Tuning a minibinder against a haemolysin-type calcium binding-related protein

A surface that mixes exposed aromatic rings with charged groups poses a chemical problem: a binder must cover the greasy patches without burying charges that have no partner. Such a surface, built largely of strands, occurs on a haemolysin-type calcium binding-related domain-containing protein from Aquaspirillaceae. All structures and outcomes described here were predicted by computer, and none was measured.

Target sequence: MEMKPGEDAHGYSALGGDDTVNGSKYVDFIYGGTGNDILYGNGGDDALFGESGNDRLSGGIGVDLLHGGDGNDVLDGGAGFDDLLGGFGNDLYVAYIGQGQDRINDGVTSSFTPDYGGGIDIVQIPNLTLNQVYAGRYNNDLYLSSVADASDGQLNEGVAITNFFLGGIYTIEYLQTSDYTVNLSQYFNVV

Starting binder, 85 residues: EMPEERIKRILKDLRKLRKENRGFTESEYIAIELFEEMLKSALKNGFEFKEDEEGVEVIFYNFKGLKYRISLDFLENFVEHLKNQ

Each trial altered the current lead, meaning the best binder so far, and substitutions were carried forward only when the variant ranked higher.

Trial 1 made L66R in the binder's third strand, where leucine rested against target Y138 and Y143. The variant ranked lower. It could not be placed reliably on the target, but a charged group plausibly suited this aromatic patch less well than leucine.

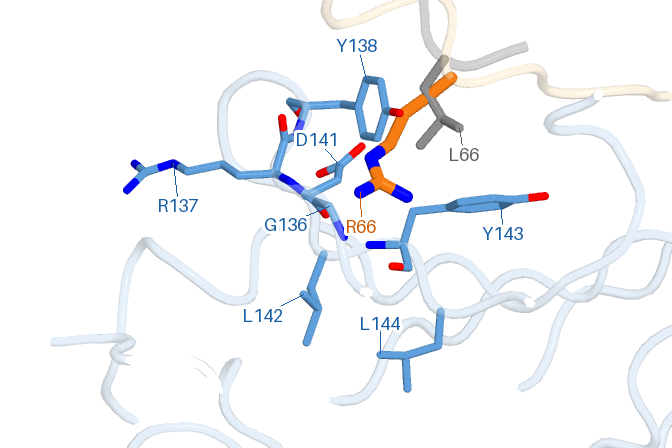
L66R laid onto the earlier pose near target Y138 and Y143, with the old side chain gray, the new one orange and target residues blue. Dashes in these pictures mark polar contacts in a single prediction; some don't hold up in repeat predictions, and the text doesn't count them.

Trial 2 changed the next residue, K67P, where the lysine backbone hydrogen-bonded to target Q101. The modelled interaction got stronger, making this the current lead. Proline lacked that bond and only grazed target Q101, R103 and L155. Elsewhere, binder I30 reached target T113 and binder F74 reached target V27, while binder Y68 left target A160. Proline's restricted backbone may have settled the binder into a better fit.

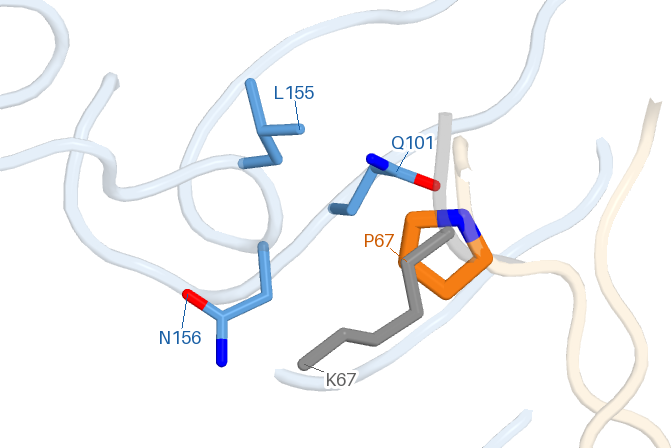
K67P beside target Q101, L155 and N156.

Trial 3 tested F35Y in the second helix, adding a hydroxyl to a ring that lay against target L65. The ranking hardly moved, so phenylalanine stayed. Tyrosine made the same contact, suggesting that the ring mattered more than the hydroxyl.

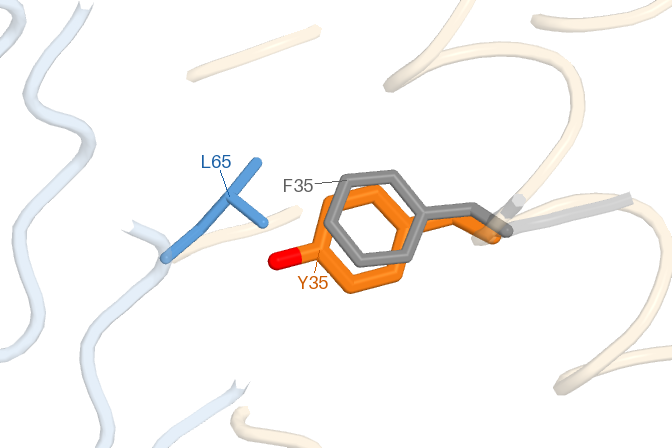
F35Y beside target L65.

Trial 4 paired E57F with H81R. The glutamate had only brushed target V63, while the histidine touched target F29 and hydrogen-bonded to target Y31. The pair was computed to be unfavorable. Phenylalanine packed against target V63, but arginine lacked the hydrogen bond, and binder F74 lost contact with target V27 and F29. Those losses may have outweighed the gains, though neither substitution could be blamed alone.

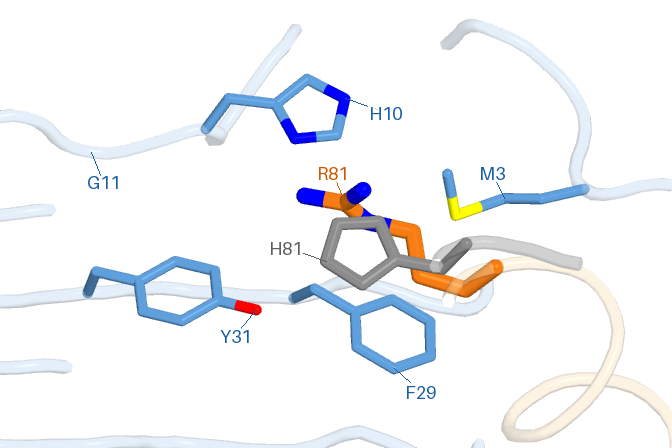
H81R near target H10, F29 and Y31.

In trial 5, F74T replaced a third-helix ring nestled among target V27, F29, D45, D46 and A47. The modelled interaction got far weaker. No dependable pose emerged, but threonine was probably too small to cover that broad patch.

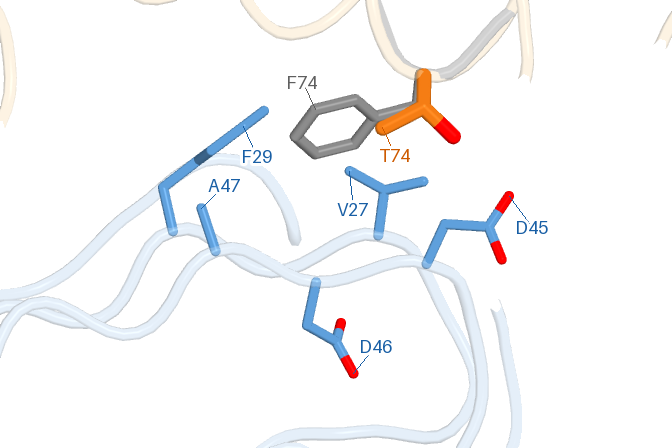
F74T laid onto the earlier pose among target V27, F29, D45, D46 and A47.

Trial 6 made H81K, again replacing the histidine that met target F29 and Y31. This variant ranked far lower. Lysine touched both rings and still hydrogen-bonded to target Y31, so the contacts did not explain the drop.

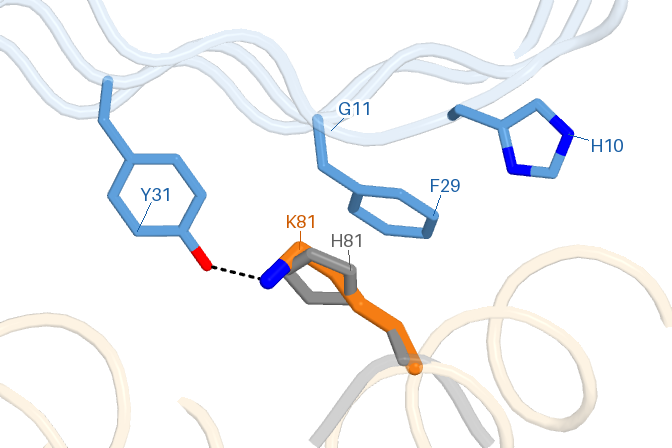
H81K near target H10, F29 and Y31.

Trial 7 introduced N77L in the third helix, where asparagine leaned on target F29. The substitution was expected to help and joined the current lead. Leucine lay against target D8, A9 and V27 instead. A nonpolar side chain likely suited the alanine and valine better than an amide, which is costly to strip of water.

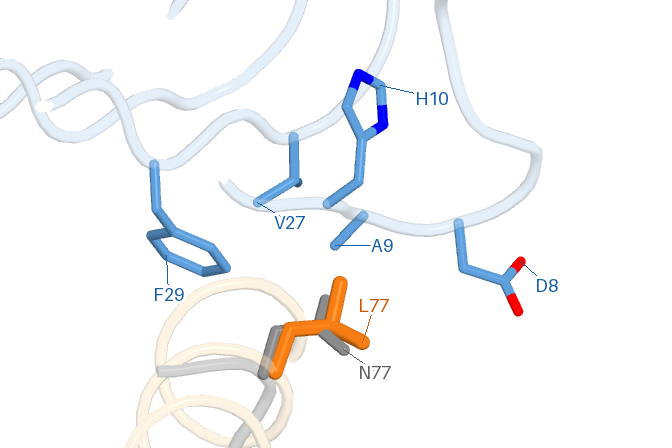
N77L among target D8, A9, V27 and F29.

Trial 8 tried S27H in the second helix. The serine sat against target F49 and H67, hydrogen-bonding to the latter. The change was computed to be strongly unfavorable. Histidine additionally reached target E51 and G69, but the bond to target H67 now involved backbone, and binder L34 left target D83. The larger ring may have nudged the helix out of position despite adding contacts.

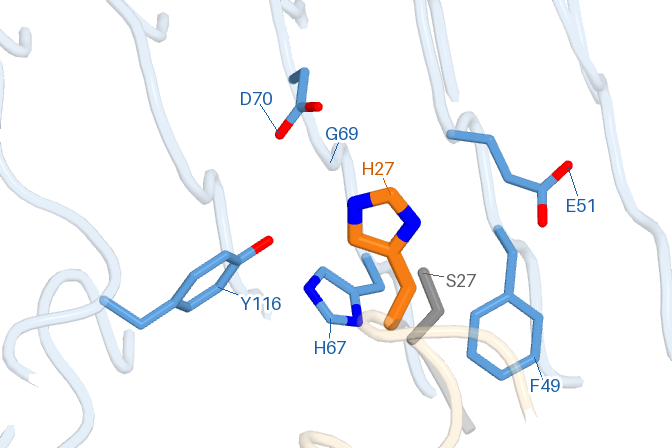
S27H near target F49, E51, H67 and G69.

Trial 9 made M38K farther along that helix, where methionine skimmed target D83 and R103. The variant ranked higher and became the current lead. Lysine formed a salt bridge with target D83, a likely source of the gain. Binder P67 and Y68 also gained hydrogen bonds to target R103, although binder N62 lost one to target D141.

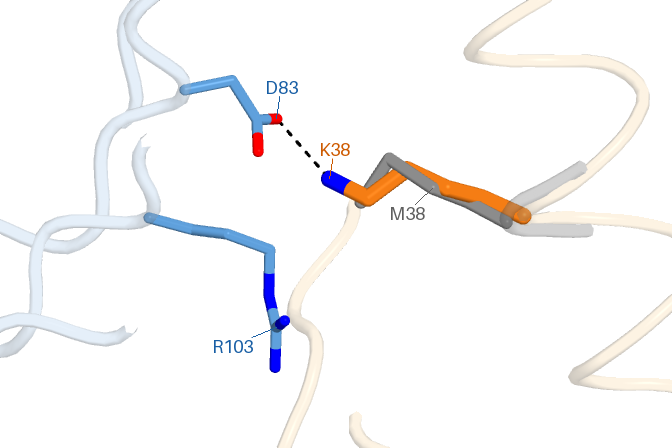
M38K beside target D83 and R103.

Trial 10 combined F35Y, at the ring touching target L65, with V58R, at a second-strand valine that had no consistent target contact. The modelled interaction strengthened, and both were kept. Tyrosine retained the ring's contact, while arginine formed a salt bridge with target D45 and lay against target V63. A close approach between like charges, binder E54 and target D45, also disappeared. Since F35Y alone had been neutral in an earlier lead, arginine was the likelier contributor.

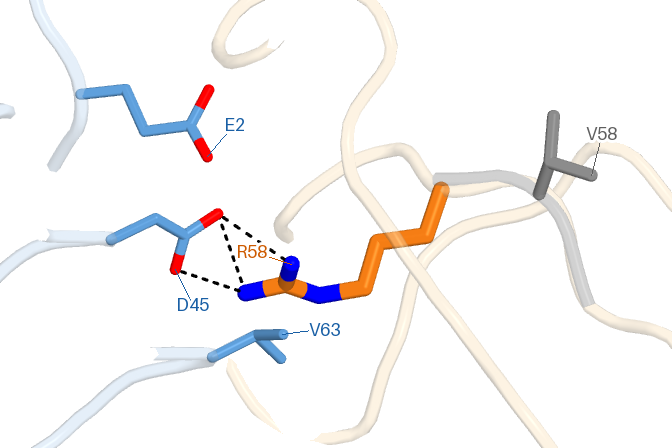
V58R near target E2, D45 and V63, with the old binder laid onto the new pose.

In trial 11, E28D shortened an acid that touched and hydrogen-bonded to target Y31. The variant ranked about level and was set aside. Aspartate preserved both interactions, so either length apparently sufficed.

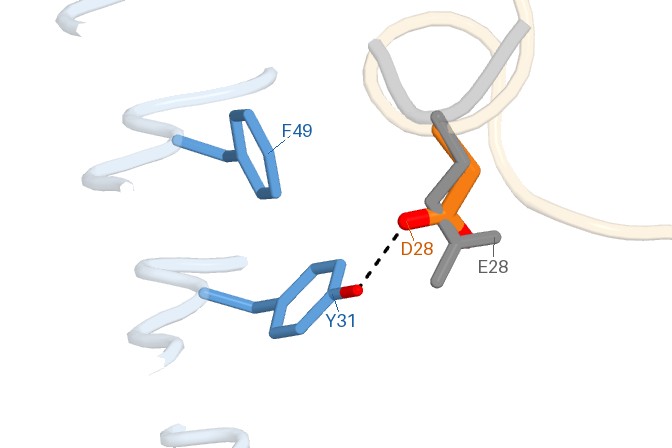
E28D beside target Y31 and F49.

Trial 12 applied the same shortening, E33D, to a glutamate that touched target S110 and hydrogen-bonded to target S111. It was expected neither to help nor to hurt. Aspartate scarcely reached the serines, but binder R18 picked up a hydrogen bond to target S111, perhaps compensating.

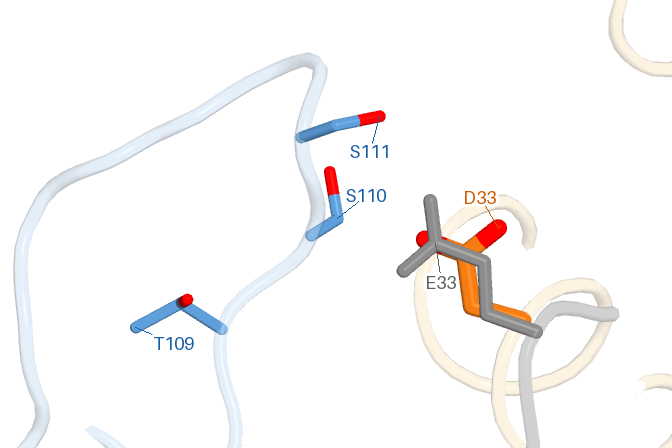
E33D near target T109, S110 and S111.

Trial 13 tested Y29M, where tyrosine rested on target F112. The modelled interaction was essentially unchanged. Methionine covered the same ring, suggesting that this contact did not require an aromatic partner.

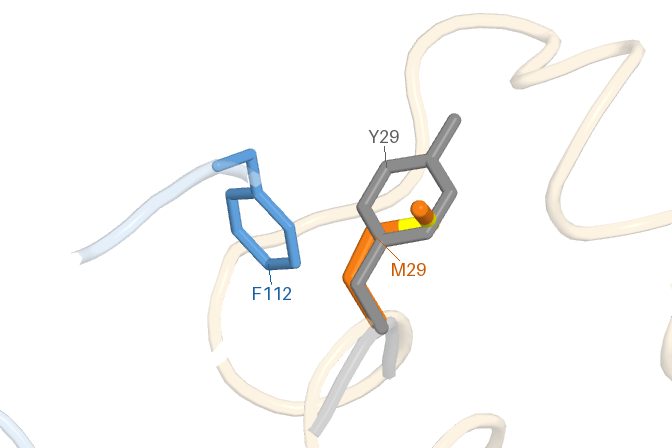
Y29M beside target F112.

Trial 14 made E26D at a glutamate that touched target T113 and sat near the like charge of target D70. The substitution was computed to be neutral. Aspartate kept the threonine contact without the close approach of acids, so that repulsion probably cost little.

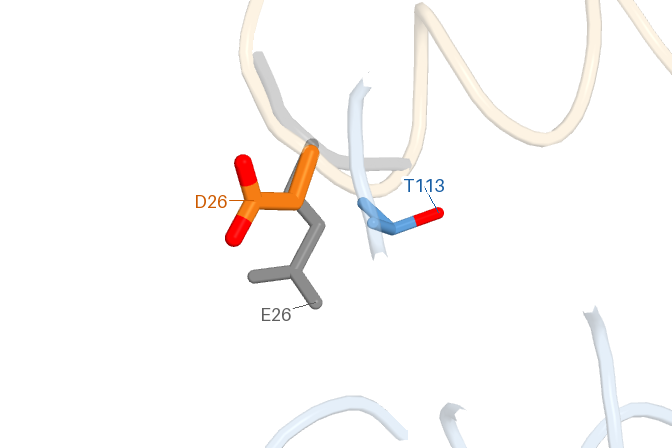
E26D beside target T113.

Trial 15 joined I30V, at an isoleucine touching target V108, with H81K, at the histidine contacting target F29 and Y31. The ranking held roughly steady, and neither was kept. Valine touched target H67 instead, while lysine met both rings without a hydrogen bond. Binder Q85 lost its bond to target Y31, and binder L77 gained contact with target F29. H81K had fared far worse alone, so its cost seemed to depend on I30V or on the intervening changes to the lead.

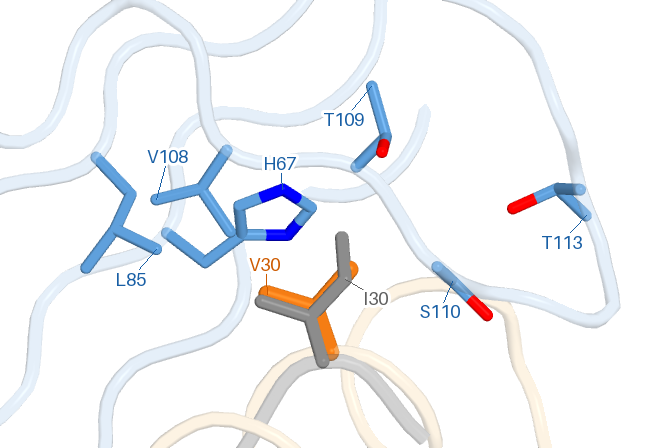
I30V among target H67, L85, V108 and T113.

Trial 16 paired T25F, at a loop threonine just within reach of target Y31 and E51, with R69V, at a strand arginine lying across target V63 and F81. Together they made little computed difference. Phenylalanine settled against target Y31, valine kept only target F81, and binder S27 lost its hydrogen bond to target H67 as binder S71 gained one to target D45. Gains and losses may have cancelled.

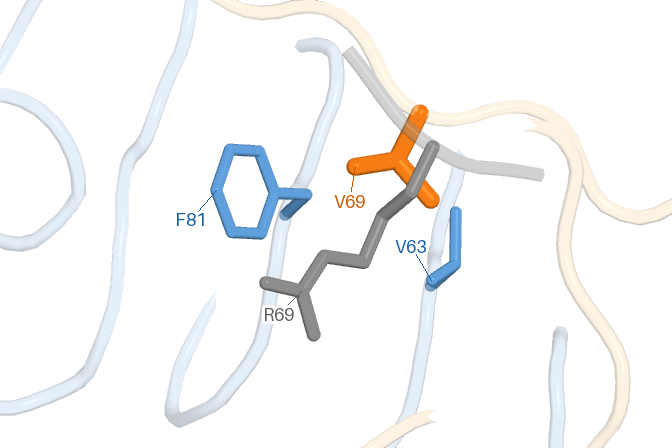
R69V beside target V63 and F81.

The best design overall was the lead from trial 10, carrying F35Y, M38K, V58R, K67P and N77L. It ranked far higher than the start, and its interface was predicted with confidence.

Its sequence: EMPEERIKRILKDLRKLRKENRGFTESEYIAIELYEEKLKSALKNGFEFKEDEEGVERIFYNFKGLPYRISLDFLELFVEHLKNQ

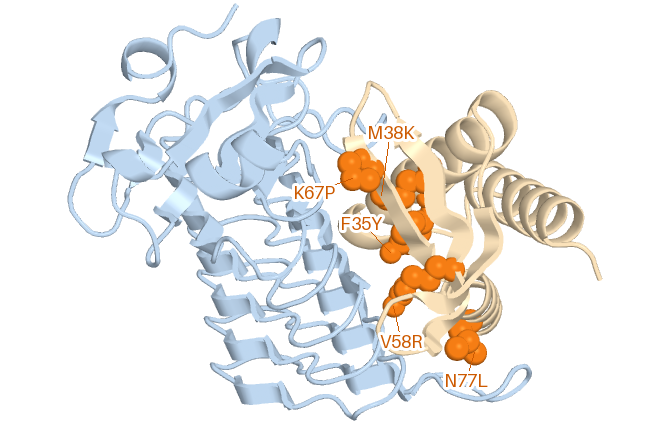
The whole final complex, with the target pale blue, the binder pale orange and side chains that differ from the start as orange spheres.

For this target, the predictions favored nonpolar cover for exposed hydrophobic groups: a large ring at binder position 74 and leucine at 77 around target V27, and leucine at binder 66 against target Y138 and Y143. They also favored positive charges at binder 38 and probably 58, paired with target D83 and D45, along with proline at binder 67 and a small serine at binder 27. Histidine was the safest choice at binder 81, beside target F29 and Y31.

The binder had latitude for either acid at 26, 28 and 33, tyrosine or methionine at 29, and phenylalanine or tyrosine at 35. The predictions argued against arginine at 66, a small side chain at 74 and a bulky ring at 27, and they made a long basic side chain at 81 a risk that depended on the rest of the binder.